The starting design is a 120-residue nanobody against a multi-ubiquitin domain-containing protein from Bacillales, possibly just one domain of it. All structures and binding changes here come from computational prediction, not from experiments.

Target sequence: MQEEKKEHQVQIYLNSRPRIVDKEKLSFRDVIVLYYGSYDENPNVAYTVSHKRNEHTPSVSMVDGDEVQVKEGMMFSVSKTDKS

Starting nanobody: QVQLQESGGGLVQPGGSLRLSCAASGSISNYAVVGWYRQAPGKQREQVATIRVGASPEYADSVKGRFTISRDNAKNTVYLQMNSLKPEDTAVYYCNAGAEGIGGVQSQSWGQGTQVTVSS

Predicted complex (target, then binder):
Amino acid sequence: MQEEKKEHQVQIYLNSRPRIVDKEKLSFRDVIVLYYGSYDENPNVAYTVSHKRNEHTPSVSMVDGDEVQVKEGMMFSVSKTDKS
Amino acid sequence: QVQLQESGGGLVQPGGSLRLSCAASGSISNYAVVGWYRQAPGKQREQVATIRVGASPEYADSVKGRFTISRDNAKNTVYLQMNSLKPEDTAVYYCNAGAEGIGGVQSQSWGQGTQVTVSS
């Protein structure tokens, strides 16, 4: 039985994997935590996050402290690099 | 790993209230899941209330309407407000922070627990 989607629930994609969220905004760190499970504050770890409204729109980069208004079908790209 | 310490447990009469606190040594907002679990004597540890990033809080059926989880990210503290307590709520209550991403649960940190006893 499918759970009914609440009014402010939105489906987004993280590296093409679907995820339902019920926040109106997601921060740079929220996106990282949604994908990786935690945010690593080790300075040797660097994160790259970008988003686009759909596959036909340009990607927009995010940095720590940025927030984005969540839209239905929004696509996020998330990766990390360990410089150690 | 974040270190977690619970407080606020104690002995309370049926129908009473308690507020549990869980102080974290670091940022709880860096973890996908924070929450409260409990273990009664002779039983397995069970989920009581959790907050997941991007989602509304979730509660065990046995505590819905009586317990409320909340958090204060500025203080790195998670709370469990417990109202209308019943003898069956007697247990050790544990705070938990979990790293759970697309690939599932990767790690968890647990507090030492705080005893809640509901008895005349």
């Amino acid at each position: 039985m499918q759970e009914e989607k609440k009014e402010h629930q939105v489906q987004i994609y993280l590296n093409s994997r679907p995820r339902i969220v019920d926040k109106e905004k997601l921060s740079f760190r929220d996106v990282i935590v949604l994908y990786y499970g935690s945010y690593d504050e080790n300075p040797n770890v660097a994160y790259t996050v970008s988003h686009k409204r759909n596959e036909h729109t340009p990607s927009v980069s995010m940095v720590d402290g940025d927030e984005v208004q969540v839209k239905e079908g929004m696509m996020f790209s998330v990766s990390k690099t360990d410089k150690s | 790993q974040v270190q977690l310490q619970e407080s606020g447990g104690g002995l309370v009469q049926p129908g009473g209230s308690l507020r549990l606190s869980c102080a974290a040594s670091g940022s709880i907002s860096n973890y996908a899941v924070v929450g409260w679990y409990r273990q009664a004597p002779g039983k397995q540890r069970e989920q009581v209330a959790t907050i997941r990033v991007g989602a509304s809080p979730e509660y065990a059926d046995s505590v819905k309407g009586r317990f409320t989880i909340s958090r204060d990210n500025a203080k790195n503290t998670v709370y469990l407000q417990m109202n209308s307590l019943k003898p069956e709520d007697t247990a050790v209550y544990y705070c938990n922070a979990g790293a759970e991403g697309i690939g599932g649960v990767q790690s968890q940190s647990w507090g030492q627990g705080t005893q809640v006893t509901v008895s005349s």

Residues are numbered sequentially along each chain, not by an antibody scheme. All three CDRs reach the target. In CDR1, N30 and A32 form backbone hydrogen bonds with target loop residues Y39 and G37, and N30 also bonds to the target's E41. In CDR2, V53 rests on the target's helical D30, V33 and L34, while G54 and S56 hydrogen-bond to its loop residue D22. In CDR3, I102 lies against the target's L14, R17 and Y35, pairing backbones with Y35.

## Candidate 1: N30→I/Y31→F

In CDR1, N30 bonds to the target's Y39 and E41, while Y31 grazes its V33, G37 and S38. Introduced into the binder, N30→I/Y31→F gives a lower predicted affinity, and the starting design remains the current lead. No reliable pose emerges. Both mutations remove polar groups, and losing the bond to E41 may matter, but their effects cannot be separated.

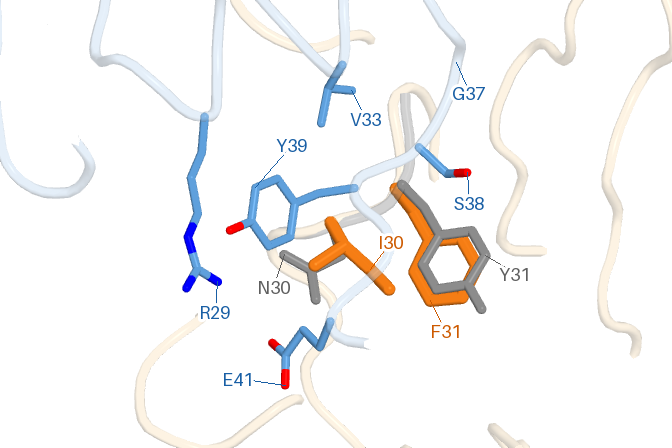
N30→I/Y31→F laid onto the earlier pose near target V33, Y39 and E41, with old side chains gray, new ones orange and target residues blue. In every panel, a dashed line is a polar contact in that particular model; the text follows the consensus of the predictions, so the two can differ.

## Candidate 2: A99→N

A99 in CDR3 lightly touches the target's G37 and S38. After A99→N, the binder is predicted to hold on more loosely than the current lead. Its placement is uncertain, but a larger, polar side chain may fit poorly so near the target's backbone.

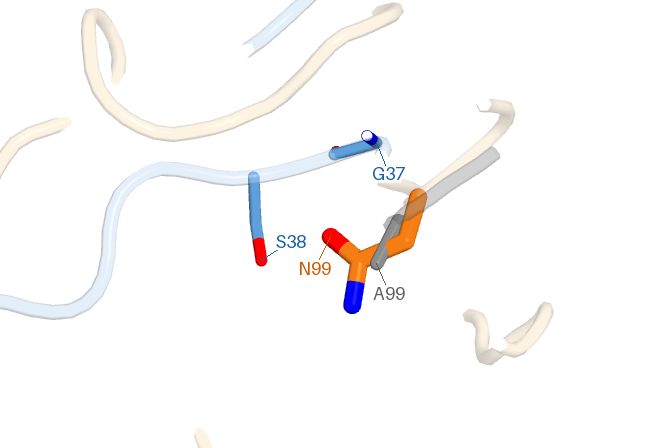
A99→N beside target G37 and S38.

## Candidate 3: Y31→G/G54→S

Y31 skims the target's V33, G37 and S38, and G54 in CDR2 pairs backbones with its D22. Y31→G/G54→S is expected to impair binding and is dropped. With no dependable pose, the cause could be the missing aromatic ring, the added hydroxyl or both.

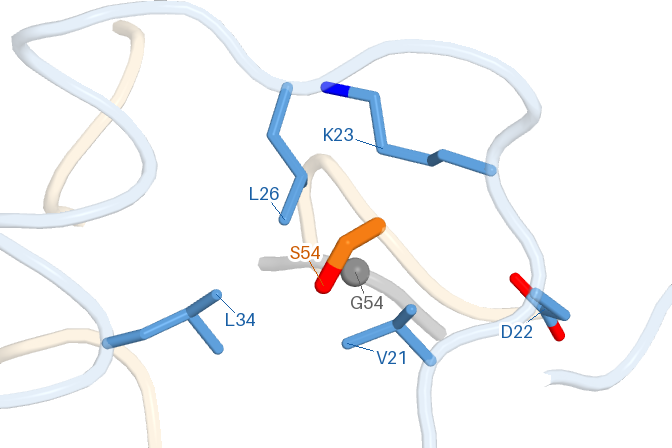
G54→S laid onto the earlier pose, near target V21, D22, K23 and L34.

## Candidate 4: S56→Y/G101→W

S56 in CDR2 hydrogen-bonds to the target's D22, and G101 in CDR3 brushes its L34 through G37. If S56→Y/G101→W goes ahead, the current lead is predicted to remain the better binder. The complex cannot be modelled with confidence. Two large rings replace small residues, so crowding is plausible at either site.

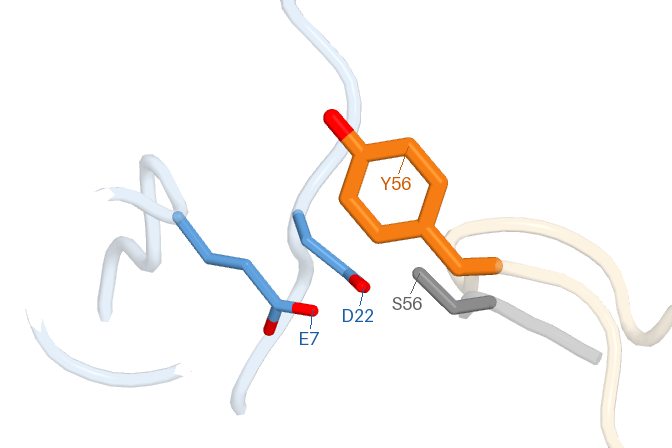
S56→Y with target E7 and D22.

## Candidate 5: G54→A

G54 holds the target's D22 through the backbone alone. In simulations of the complex, the G54→A variant is predicted to bind more favorably, and it becomes the current lead.

A54 keeps that bond, and now nestles against the target's V21, K23 and L34. Its methyl probably fills a small, mostly nonpolar gap. Elsewhere, Y31 settles against the target's S38, A99 against G37, and I102 gains a backbone bond to R17, while S56 loses its backbone bond to D22.

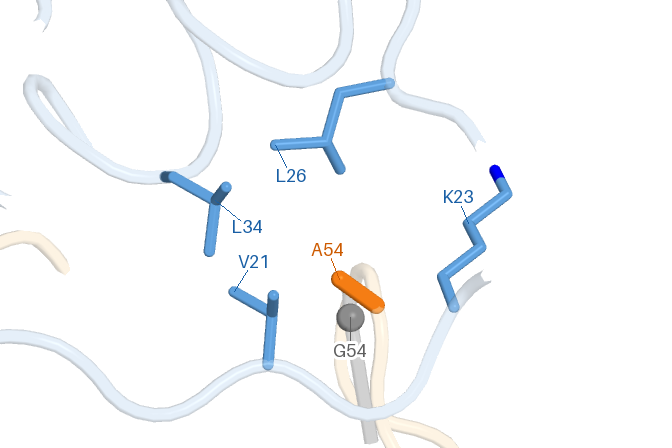
G54→A among target V21, K23, L26 and L34.

## Candidate 6: G103→R

G103 in CDR3 shares a backbone hydrogen bond with the target's Y35. With G103→R, predicted affinity is about the same, and the current lead stays.

R103 lies along the target's R17 and Y35, where added packing may offset repulsion between the two arginines. I102 trades its bond to R17 for one to the target's L34 backbone.

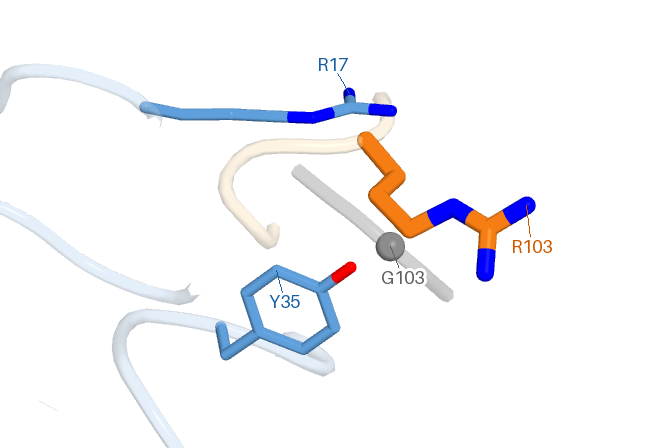
G103→R next to target R17 and Y35.

## Candidate 7: Y31→G

Y31 now leans on the target's S38. After Y31→G, the binder's predicted hold is far looser than the current lead's, and no trustworthy pose is found. This single mutation indicates that Y31 matters more than its modest contact suggests. The ring may also support the shape of CDR1, which glycine would leave more flexible.

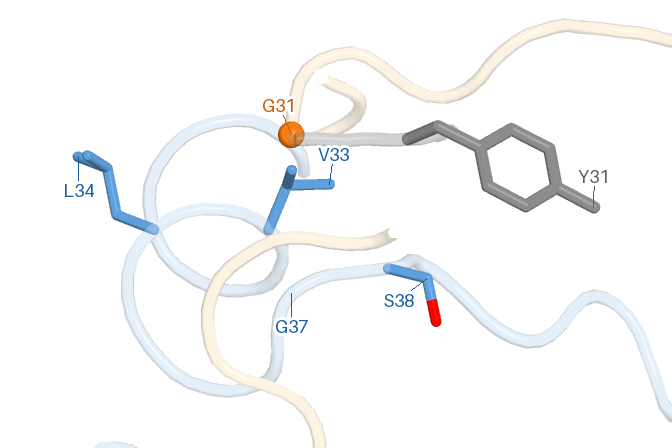
Y31→G laid onto the earlier pose, beside target V33, G37 and S38.

## Candidate 8: S56→I/G103→D

S56 hydrogen-bonds to the target's D22, and G103 to the backbone of its Y35. S56→I/G103→D is predicted to improve binding greatly, and both mutations enter the current lead.

I56 packs against D22 and bonds to it through the backbone. D103 forms a salt bridge with the target's R17, while I102 gives up its bond to that residue. Complementing the arginine's charge is an attractive explanation, although neither mutation is tested alone.

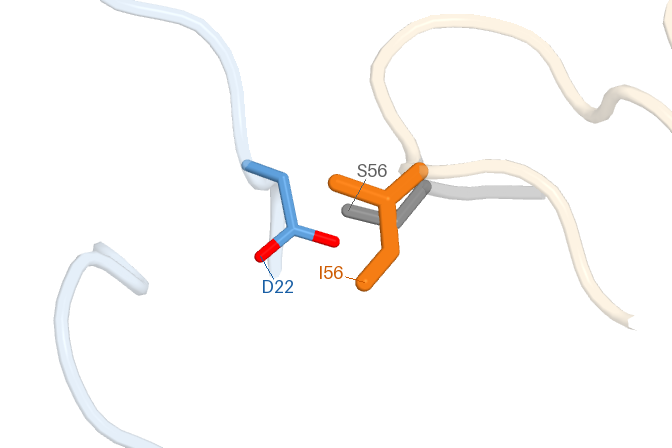
S56→I beside target D22.

## Candidate 9: V53→P/D103→N

V53 sits on the target's D30, V33 and L34, and D103 pairs with its R17. If V53→P/D103→N goes ahead, the current lead is expected to be by far the better binder. The variant has no convincing pose. Proline could distort CDR2, and neutral asparagine cannot form a salt bridge, so either may be responsible.

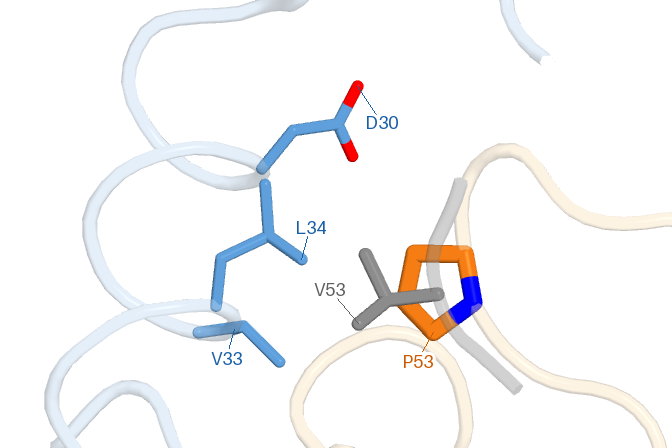
V53→P laid onto the earlier pose, against target D30, V33 and L34.

## Candidate 10: A55→S/I56→S

A55 in CDR2 only grazes the target's D22, while I56 packs against it and bonds through the backbone. In simulations, the A55→S/I56→S variant has a computed affinity about equal to that of the current lead, which is retained.

S55 remains peripheral, and S56 hydrogen-bonds to D22. Isoleucine therefore looks dispensable here, hinting that D103 supplied much of the gain in candidate 8.

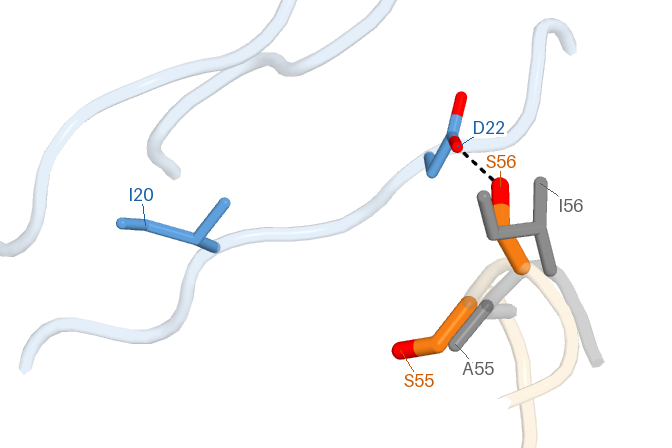
A55→S/I56→S near target I20 and D22.

## Candidate 11: N30→H/A54→R

N30 bonds to the target's R29, Y39 and E41. A54 fits against its V21, K23 and L34 and bonds to D22. Introduced together, N30→H/A54→R gives a much lower predicted affinity and is set aside.

H30 preserves the asparagine's bonds. R54 reaches the target's K25 backbone and L26, and forms salt bridges with its D30 and E67, but the alanine's contacts disappear, as does I56's packing on D22. The new charge pairs may not repay a disturbed CDR2, though histidine could contribute too.

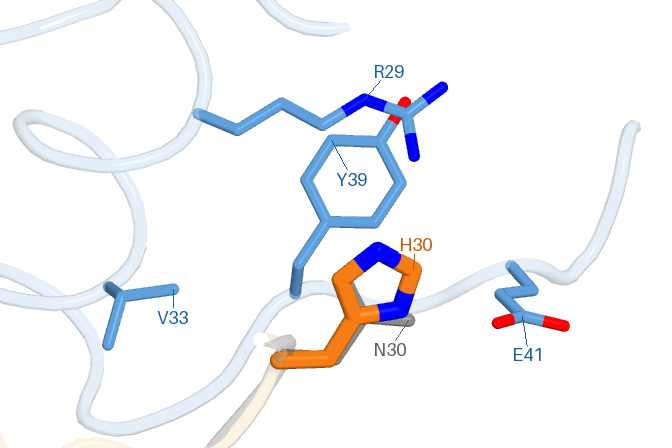
N30→H with target R29, V33, Y39 and E41.

## Candidate 12: S27→R/A55→P

S27 in CDR1 has slight contact with the target's E41, as A55 does with its D22. After S27→R/A55→P, the modelled hold is far looser than the current lead's.

R27 lands near the like-charged target R29. P55 touches the target's K23, but neighboring A54 loses its bond to D22 and its packing against K23 and L34. Repulsion and a reshaped CDR2 are both plausible causes.

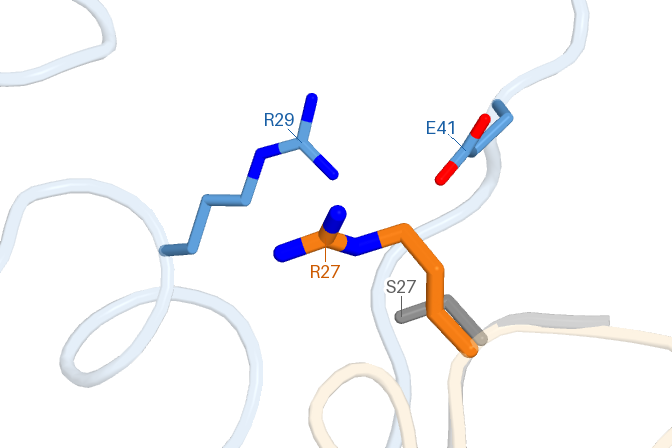
S27→R near target R29 and E41.

## Candidate 13: A54→G/I102→P

A54 fills the space by the target's V21, K23 and L34. I102 lies against its R17 and Y35, pairing backbones with Y35. A54→G/I102→P is predicted to impair binding severely and is not kept.

G54 bonds to the D22 and K23 backbones but loses the packing. P102, which has no backbone NH to donate, makes only glancing contact with Y35. Y31 also leaves the target's S38, while Q106 gains a bond to its Y36 backbone. Two anchors probably weaken at once.

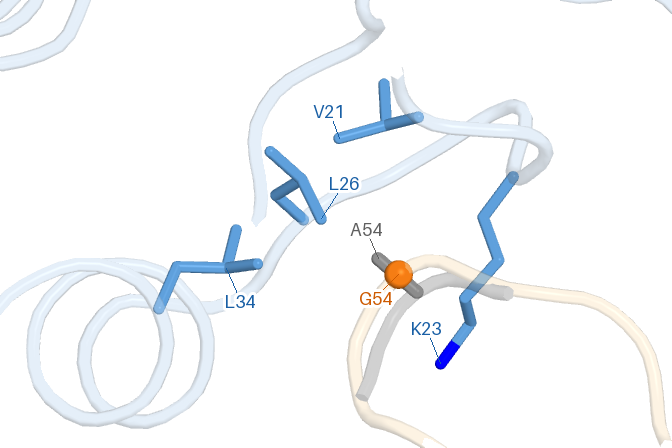
A54→G among target V21, K23, L26 and L34.

## Candidate 14: S29→T/A32→I

In CDR1, S29 brushes the target's V33, and A32 sits against its G37 with a backbone hydrogen bond. If S29→T/A32→I goes ahead, predicted binding falls far short of the current lead's.

T29 stays marginal. I32 touches V33 and G37 but loses the backbone bond. Y31's contact with the target's S38 and D103's salt bridge to its R17 also vanish, suggesting that the added bulk shifts the binder.

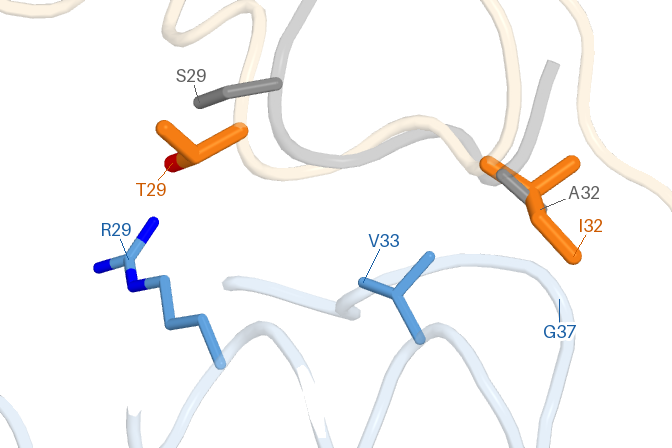
S29→T/A32→I beside target R29, V33 and G37.

## Candidate 15: A32→K/V53→L

A32 bonds to the target's G37, and V53 covers its D30, V33 and L34. In simulations, the A32→K/V53→L variant is predicted to bind far less favorably than the current lead, with no well-defined pose. Both side chains grow at close contacts, so crowding is a reasonable guess.

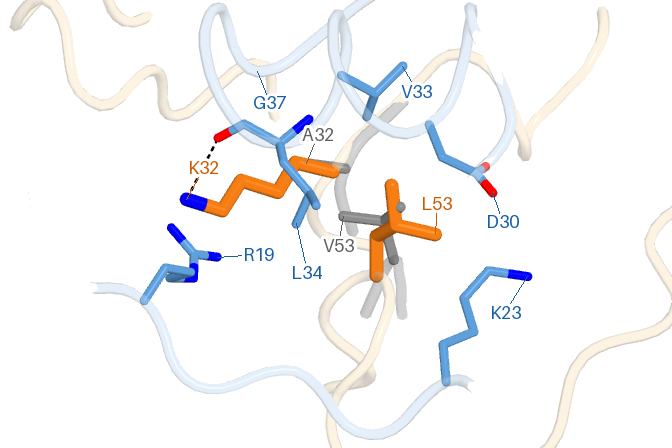
A32→K/V53→L near target D30, V33, L34 and G37.

## Candidate 16: A55→R/G98→R

A55 grazes the target's D22, and G98 in CDR3 its G37. Introduced into the binder, A55→R/G98→R improves predicted affinity, and both mutations are kept.

R55 stretches along the target's I20, V21 and D22, forming a salt bridge with D22, while A54 loses its packing against K23. R98 still hardly touches G37. The contacts point to R55, but no variant separates the two.

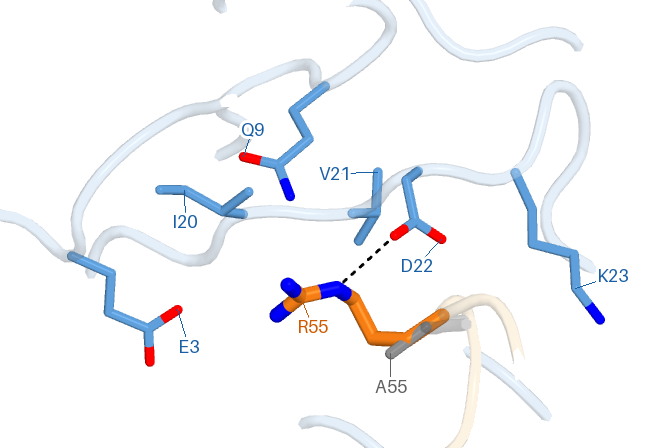
A55→R alongside target I20, V21, D22 and K23.

## What the target wants

Candidate 16 is the best design overall, carrying G54→A/A55→R/S56→I/G98→R/G103→D. It is predicted to bind far better than the starting design, with a confidently modelled interface.

Final nanobody: QVQLQESGGGLVQPGGSLRLSCAASGSISNYAVVGWYRQAPGKQREQVATIRVARIPEYADSVKGRFTISRDNAKNTVYLQMNSLKPEDTAVYYCNARAEGIDGVQSQSWGQGTQVTVSS

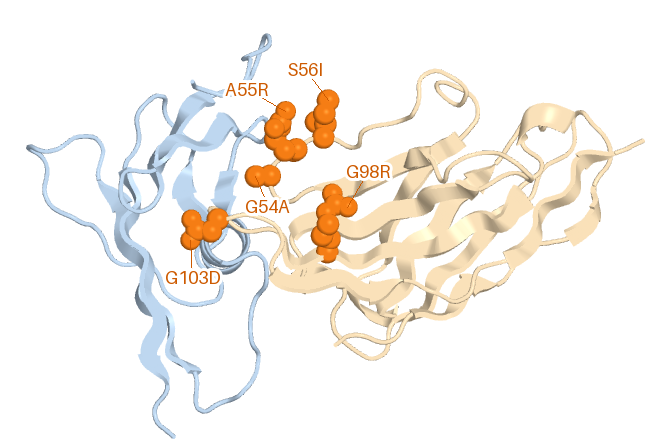
The final complex, with the target pale blue, the binder pale orange and side chains that differ from the start as orange spheres.

The predictions favor a close fit along the target's helix and the loop after it. In the binder, that means polar N30 facing the target's R29, Y39 and E41, small A32 and A99 against its G37, and Y31 retained. Compact, nonpolar V53 and A54 cover the surface around the target's V21, V33 and L34, and I102 packs against its R17, R19 and Y35.

Around these anchors, the predictions favor complementary charges, with binder R55 facing target D22 and binder D103 facing target R17, though each arrived with a second mutation. Binder position 56 appears to accept serine or isoleucine.

The clearest substitutions to avoid are glycine at binder position 31 and asparagine at 99. Paired mutations also argue against larger residues at 32, 53 or 54 and proline at 53, 55 or 102. Above all, the modelled complexes favor preserving the backbone hydrogen bonds to the target's D22, Y35, G37 and Y39.